Student: The target is a putative gamma-glutamylcyclotransferase from Halobacteria.

Target sequence: MDVFVYGTLTDPERVASVVSAYEFLAEATLHGLHRVDGRYPTLAPGGTVSGRVLRTQEVEALDAYEGVETGLYVRVSVPRDTPESDAAVAVYVGDPNSLGADAEWPGRGSFPERVRRFVRENEVVVRTRE

Starting nanobody, numbered sequentially: QVKLQQSGGGLVQPGGSLRLSCAASESLSSFLVAGWYRQAPGNQRELVATILISGSTKYADSVKGRFTISRDNAKNTVYLQMNNLEPGDTAVYYCNLFNRDEDGNNIHYWGQGTQVTVSS

Computed backbone of the complex, before any changes:
Amino acid sequence: MDVFVYGTLTDPERVASVVSAYEFLAEATLHGLHRVDGRYPTLAPGGTVSGRVLRTQEVEALDAYEGVETGLYVRVSVPRDTPESDAAVAVYVGDPNSLGADAEWPGRGSFPERVRRFVRENEVVVRTRE
Amino acid sequence: QVKLQQSGGGLVQPGGSLRLSCAASESLSSFLVAGWYRQAPGNQRELVATILISGSTKYADSVKGRFTISRDNAKNTVYLQMNNLEPGDTAVYYCNLFNRDEDGNNIHYWGQGTQVTVSS
Repeated sequence: MDVFVYGTLTDPERVASVVSAYEFLAEATLHGLHRVDGRYPTLAPGGTVSGRVLRTQEVEALDAYEGVETGLYVRVSVPRDTPESDAAVAVYVGDPNSLGADAEWPGRGSFPERVRRFVRENEVVVRTRE
Repeated sequence: QVKLQQSGGGLVQPGGSLRLSCAASESLSSFLVAGWYRQAPGNQRELVATILISGSTKYADSVKGRFTISRDNAKNTVYLQMNNLEPGDTAVYYCNLFNRDEDGNNIHYWGQGTQVTVSS
């Protein structure tokens, strides 16, 4: 799985504490979302954020670290805009109310439903440098 | 050190109800997530329900519509209301508080476990 990371997982020491095998593939930009700070970083609709693409097979370890099972972060699939690959990239988005972050997700329904709908409808994409 | 004291389990007939309680030694508002897990013999511990500091809740599909997680911040207590209990709900139930420290490490605090047995 390839993951766009923009917070604590941009640090190699943090990644090594969470997964046993990984590779940082590229610096990248996520278009259509921007970083907001709370207790931990998350994303909000609009703009861009710089980050890195991380590759690992240990999806469950990353999900556990981000608290996906509890609902603290949601993992969503984002298209990649690069000639070398059209494979989707995962992105973790944290619940702004639980993190104390200034983000509003439009629409109705649960936080994960609003995030997935926004990503689908607003051409949120990951672009690698080079 | 955070301490979690559980109560409220026991033996109940199918279709019955139980309410589990988990009292924390510190303010619940200090934790990002509170939850209930369960473990039957020979199985992995599974998530049952969570409540985030925001008040948002999440449930396992197997308990959706039958179980309700709640909290009382004044009493520092997390509850699990269990209705329409089935034999498959028989397990040890654990409450959990989750936080992340300043270095980004995930920290889980576990209660001692409460047996719930559903049998005719």

Tutor: The structures and effects discussed here are all computed, and none is confirmed by experiment.

Student: How does V33Y/R100Y/D103N in the nanobody change binding to the target?

Tutor: It sharply erodes predicted binding. In the starting design, our template, CDR1 Val33 rests against target Thr70. In CDR3, Arg100 lies against and hydrogen-bonds with target Tyr40 and Tyr65, while the Asp103 backbone bonds to target Arg14. The candidate has no reliable modelled placement, so the damage cannot be traced to one mutation.

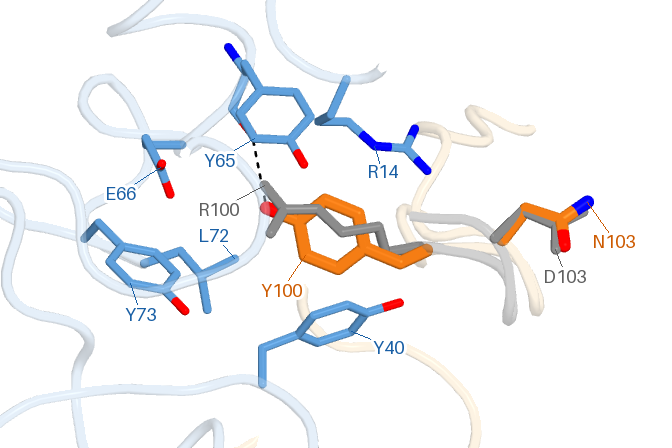
R100Y and D103N near target Arg14, Tyr40 and Tyr65, with old side chains gray, new ones orange and target residues blue. Each close-up shows one of several predicted models, with close polar atoms joined by dashes; some don't hold up in repeat predictions, and the text doesn't count them.

Student: If the L52I/I53P/N106R candidate were made, would it lose grip?

Tutor: Yes, its grip is expected to loosen greatly. CDR2 Leu52 and Ile53 both touch target Ser98, with Leu52 also reaching Gly71, Leu72 and Asp95. CDR3 Asn106 bonds to the backbone of target Tyr65. Proline could distort CDR2, and arginine could crowd the Asn106 site, but the pose is too uncertain to tell.

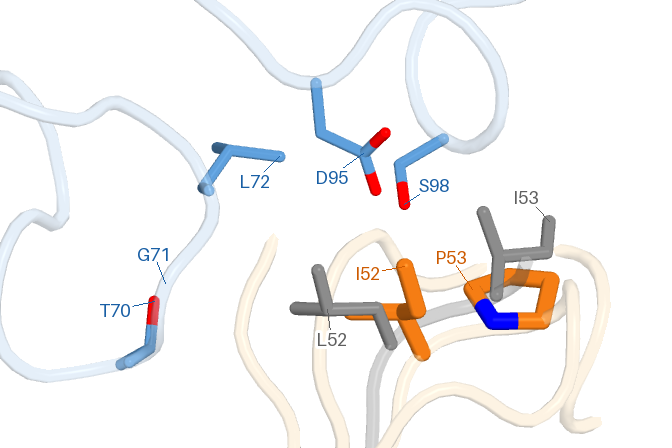
L52I and I53P, overlaid on the template's pose, near target Leu72, Asp95 and Ser98.

Student: Is S30Q/K58R enhancing, neutral or detrimental for affinity?

Tutor: Enhancing, by prediction, and it becomes the template. CDR1 Ser30 only grazed target Arg39, whereas Gln30 bonds to it through its backbone. In CDR2, Arg58 keeps the lysine's bond to the target Val68 backbone and trades Glu69 contacts for Gly71. Binder Gly104 gains a backbone bond to target Tyr65, though Leu52 and Ser54 let go of target Asp95. Arginine's broad, flat tip may suit this loop, but either mutation could be responsible.

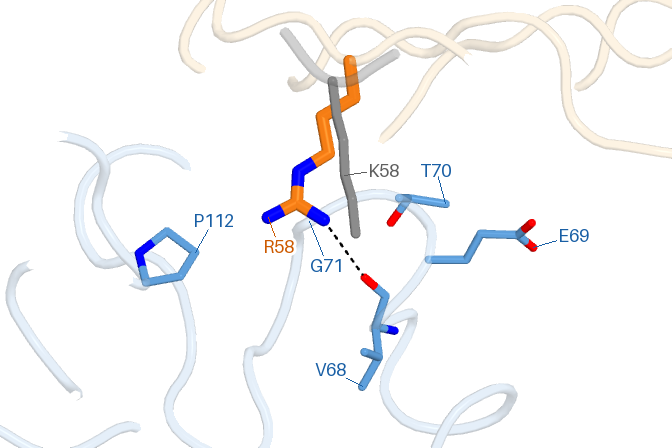
K58R beside target Val68, Glu69, Thr70 and Gly71.

Student: What does Q30S/R58K/D103G do to binding?

Tutor: It weakens predicted binding, so Gln30 and Arg58 stay. Lys58 returns from target Gly71 to Glu69, and binder Ser54 regains target Asp95. Ser30 and Gly103 preserve the backbone bonds to target Arg39 and Arg14, respectively. With so much retained, the contacts offer no clear explanation.

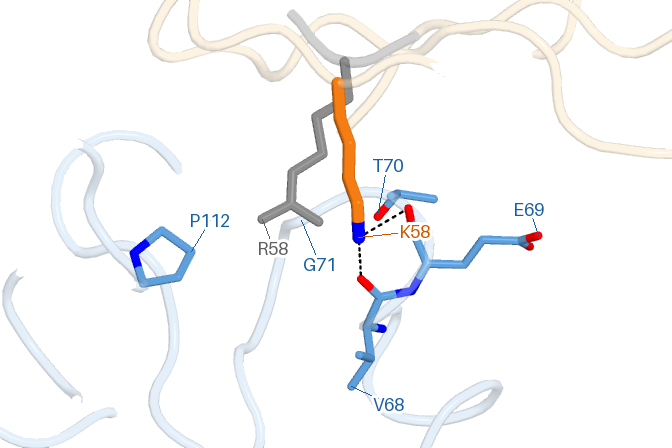
R58K beside target Val68, Glu69 and Gly71.

Student: Would S29L/L32I loosen the grip?

Tutor: No, the modelled grip tightens, and both CDR1 mutations join the template. Leu29 forms a backbone bond to target Arg39, which Ser29 hardly reached. Ile32 keeps the leucine's contacts with target Arg39 and Tyr40 and adds Leu72 and Leu99, so its branched shape may fit this hydrophobic patch better. Binder Asn99 now bonds to target Tyr40 and Arg58 meets target Thr70, while binder Thr50 and Asp101 lose hydrogen bonds. The two mutations' shares cannot be separated.

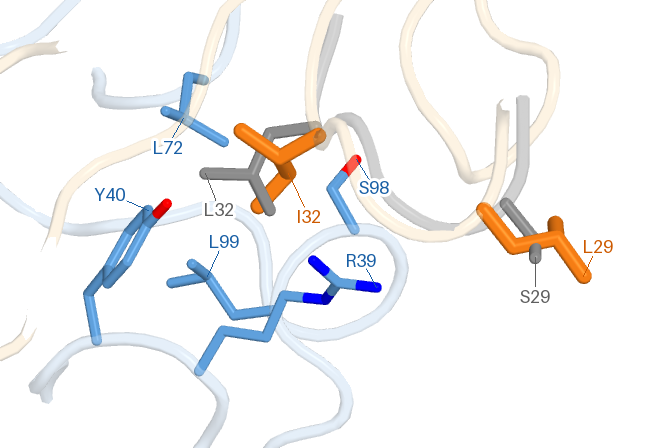
S29L and L32I with target Arg39, Tyr40, Leu72 and Leu99.

Student: How would you classify F98L/N99K?

Tutor: Detrimental to predicted affinity. In CDR3, Phe98 brushed target Leu72, and Leu98 makes no consistent contact. Lys99 gives up the asparagine's hydrogen bond to target Tyr40. A short amide probably suits that spot better than a long cation near target Arg39, though losing the phenylalanine may also matter.

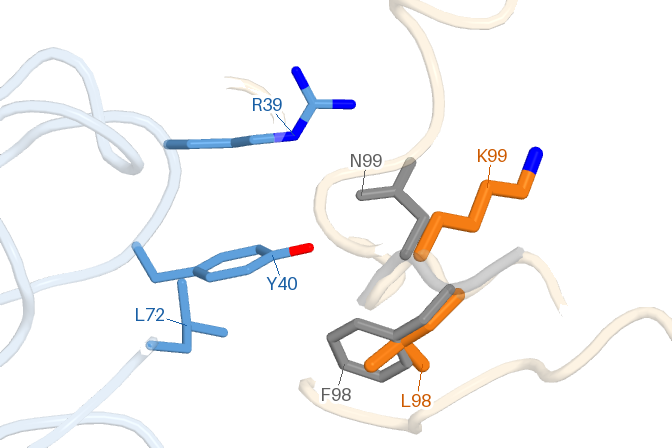
F98L and N99K near target Arg39, Tyr40 and Leu72.

Student: How does binding respond to L29I/R100I?

Tutor: It drops steeply in the prediction. Ile29 loses the backbone bond to target Arg39. Template Arg100 engages target Tyr40 and Tyr65 and forms a salt bridge with Glu66, whereas Ile100 merely leans on Tyr40. Neighbouring hydrogen bonds rearrange, and binder Gly104 releases target Tyr65. Isoleucine lacks arginine's reach and charge, which plausibly accounts for part of the loss.

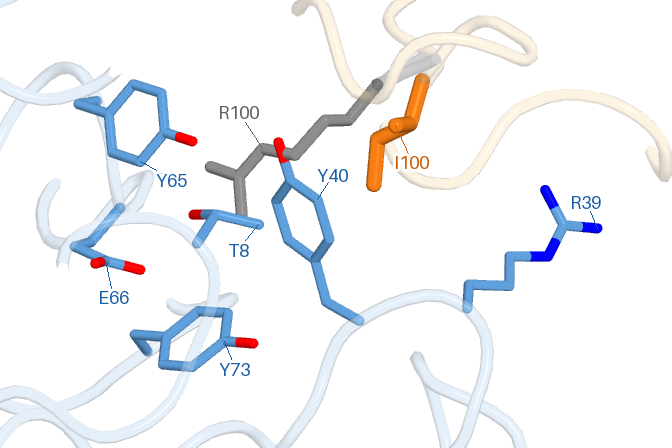
R100I among target Tyr40, Tyr65 and Glu66.

Student: Would R100P/D103V/G104A cost the nanobody its grip?

Tutor: Yes, a much looser grip is expected, and no dependable pose emerges. All three original residues use their backbones for bonding: Arg100 to target Tyr40, Asp103 to Arg14 and Gly104 to Tyr65. Proline has no amide hydrogen and cannot form the salt bridge, while valine and alanine may restrict the loop's shape.

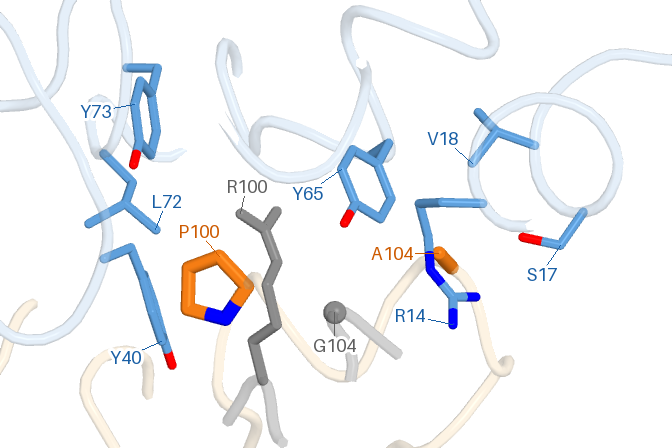
R100P and G104A, overlaid on the template's pose, near target Arg14, Tyr40 and Tyr65.

Student: Is F31W/R58K/G104L enhancing, neutral or detrimental?

Tutor: Strongly detrimental, as modelled. CDR1 Trp31 loses the phenylalanine's faint contact with target Arg39. Lys58 bonds to the target Glu69 backbone instead of Val68 and leaves Thr70 and Gly71. Leu104 gives up target Tyr65 for Thr8 and Arg14, which suggests that bulk here displaces CDR3. Any of these could contribute.

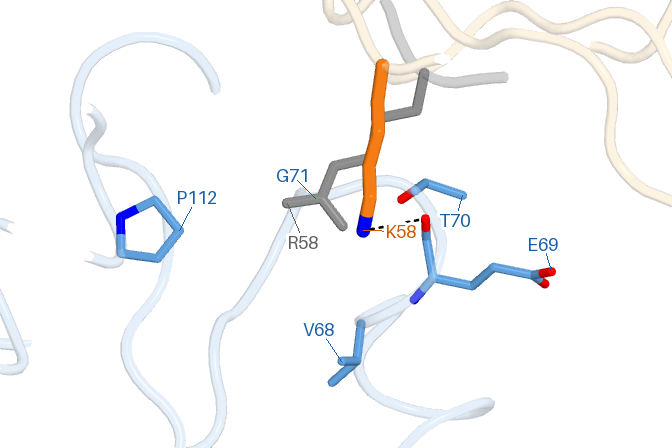
R58K near target Val68, Glu69, Thr70 and Gly71.

Student: What happens to binding with L52T/G104L?

Tutor: Predicted binding falls a long way, and the nanobody's position becomes uncertain. Template Leu52 sits against target Thr70 and Ser98, and threonine offers less hydrophobic surface. Gly104, which bonds to target Tyr65, again gains a bulky side chain. Both Leu104 candidates fare badly, hinting that glycine is preferred, although each carries other mutations.

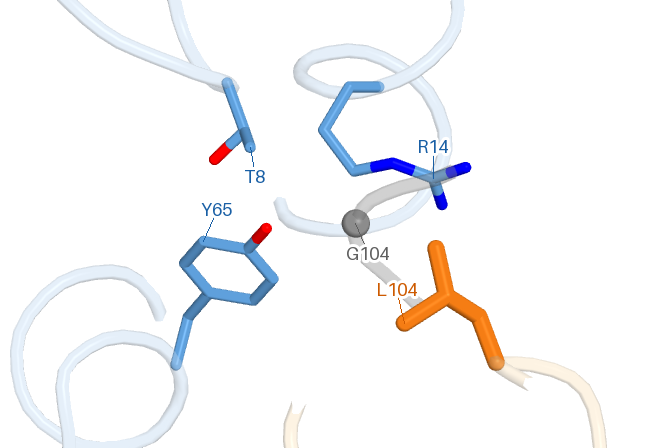
G104L, overlaid on the template's pose, near target Thr8, Arg14 and Tyr65.

Student: Would a V33I/R100G/D103N nanobody hold on less tightly?

Tutor: Yes, far less tightly by prediction, with no trustworthy pose. V33I adds a little bulk beside target Thr70, and D103N removes a negative charge near target Arg14. R100G deletes the whole side chain that spans target Tyr40, Tyr65 and Glu66, making it the likeliest suspect.

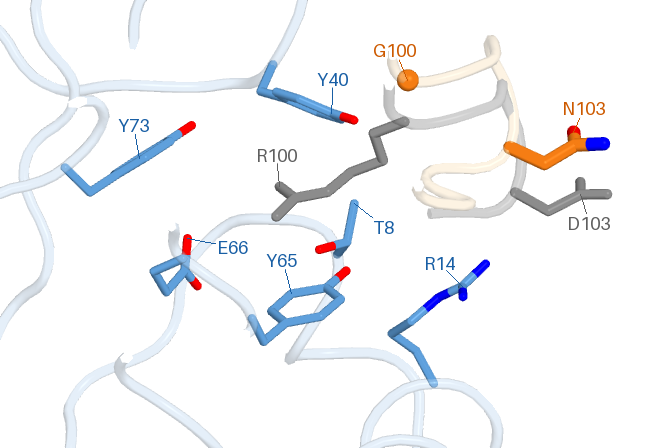
R100G and D103N near target Arg14, Tyr40, Tyr65 and Glu66.

Student: Which class does S54D/R58K fall into?

Tutor: Detrimental, with a large predicted loss. CDR2 Asp54 keeps the serine's contacts with target Asn97 and Ser98, but brings a negative charge close to target Asp95, where repulsion is likely. Lys58 again swaps the arginine's hold on target Val68, Thr70 and Gly71 for a bond to the Glu69 backbone.

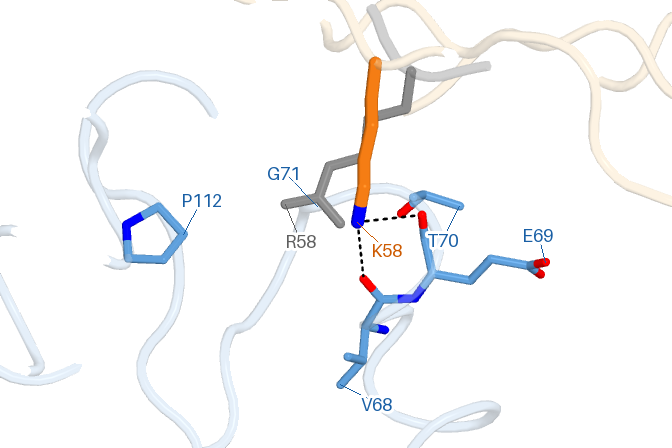
R58K alongside target Val68, Glu69, Thr70 and Gly71.

Student: How does R58L/R100A affect binding?

Tutor: It greatly erodes computed binding and leaves no credible placement. Leucine's side chain cannot reproduce the Arg58 bond to the target Val68 backbone, and alanine cannot pair with target Glu66 or cover the tyrosines as Arg100 does. Removing both positive charges may also hurt against such an acidic stretch.

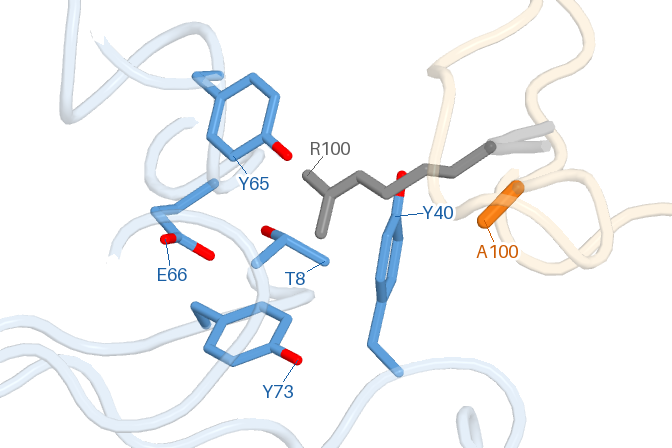
R100A near target Tyr40, Tyr65 and Glu66.

Student: Would the grip slacken with L52F/R58K/N99P?

Tutor: Yes, severely, according to the prediction. Phe52 adds target Leu72 to the leucine's contacts, and Lys58 moves to the target Gly71 backbone and a salt bridge with Asp95. Pro99 loses the bond to target Tyr40, while binder Ile32, Thr50 and Ile53 each shed contacts. The nanobody appears to shift, so a new salt bridge need not mean a better fit.

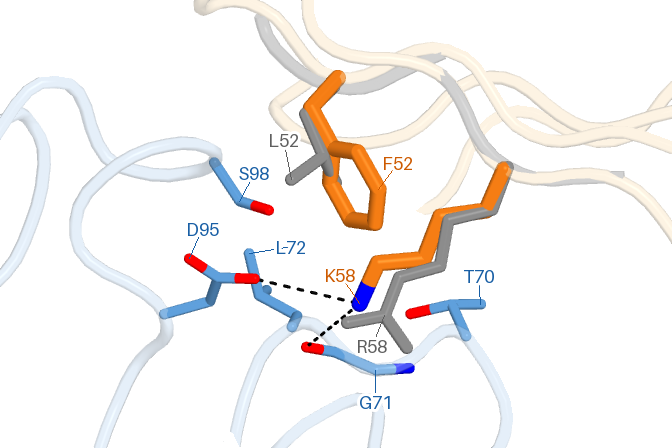
L52F and R58K, with the template overlaid on the new pose, near target Gly71, Leu72, Asp95 and Ser98.

Student: Is L29P/R100H enhancing, neutral or detrimental?

Tutor: Heavily detrimental to expected affinity, with the pose unresolved. Proline may disturb the backbone through which Leu29 bonds to target Arg39. Histidine is shorter than arginine and mostly uncharged, so it is a poor partner for target Glu66.

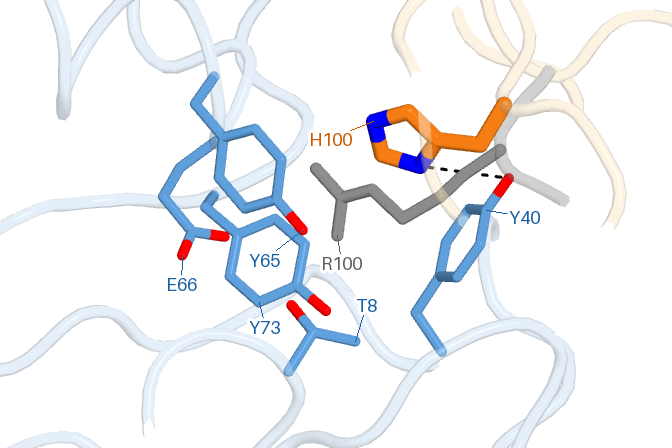
R100H near target Tyr40, Tyr65 and Glu66.

Student: What is the effect of V33I/D101S/N105Y on binding?

Tutor: It boosts predicted binding, and all three mutations are kept. Ile33 retains target Thr70 and extends to Leu72. CDR3 Tyr105 preserves the asparagine's hydrogen bond to target Arg14 and also lies against Arg14 and Ser17, as suits an aromatic ring beside an arginine. Neither Asp101 nor Ser101 makes a lasting contact. No single mutation can take the credit, but Ile33 is evidently tolerated, so the earlier V33I/R100G/D103N loss probably came from its companions.

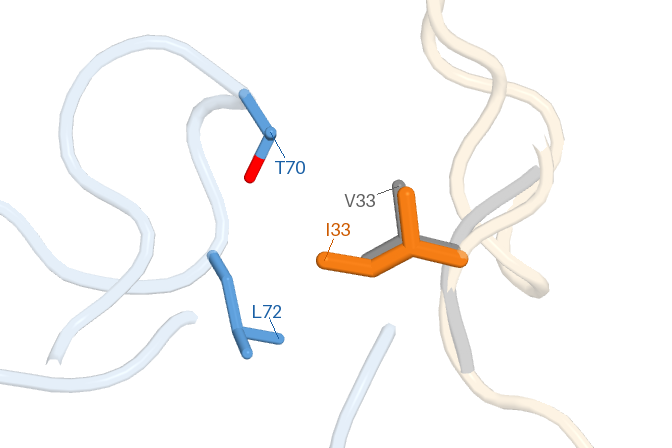
V33I against target Thr70 and Leu72.

Student: Which design is best overall?

Tutor: This latest template, carrying S29L/S30Q/L32I/V33I/K58R/D101S/N105Y. It has a confidently modelled interface and far better predicted binding than the start.

Its sequence is: QVKLQQSGGGLVQPGGSLRLSCAASESLLQFIIAGWYRQAPGNQRELVATILISGSTRYADSVKGRFTISRDNAKNTVYLQMNNLEPGDTAVYYCNLFNRSEDGYNIHYWGQGTQVTVSS

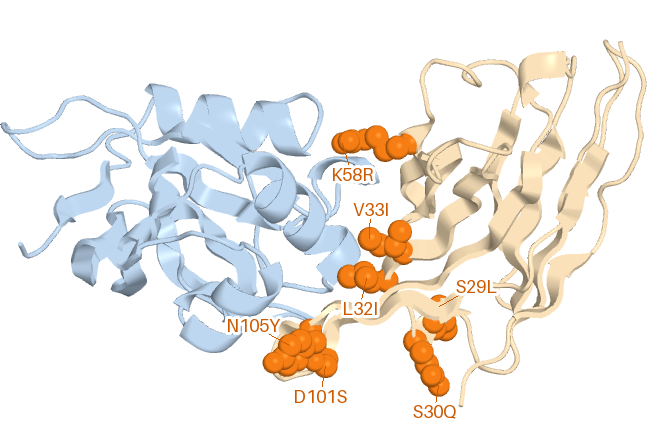
The final complex, with the target pale blue, the nanobody pale orange and side chains that differ from the start as orange spheres.

Student: So what does this target want from a binder?

Tutor: The predictions favor arginine at binder position 100, lying along target Tyr40 and Tyr65 and pairing with Glu66, and another at 58, bonding to the backbone around target Val68. Every candidate that replaces either one fares worse, though always alongside other mutations.

They also favor aliphatic residues at binder positions 32, 33 and 52 around target Leu72, leucine at 29 with its backbone on target Arg39, and a small neutral residue at 54 by target Ser98. In CDR3, the preferred set is Asn99 for target Tyr40, Gly104 and Asn106 for Tyr65, and Tyr105 for Arg14. They argue against prolines in the contacting loops, bulk at binder position 104 and negative charge near target Asp95.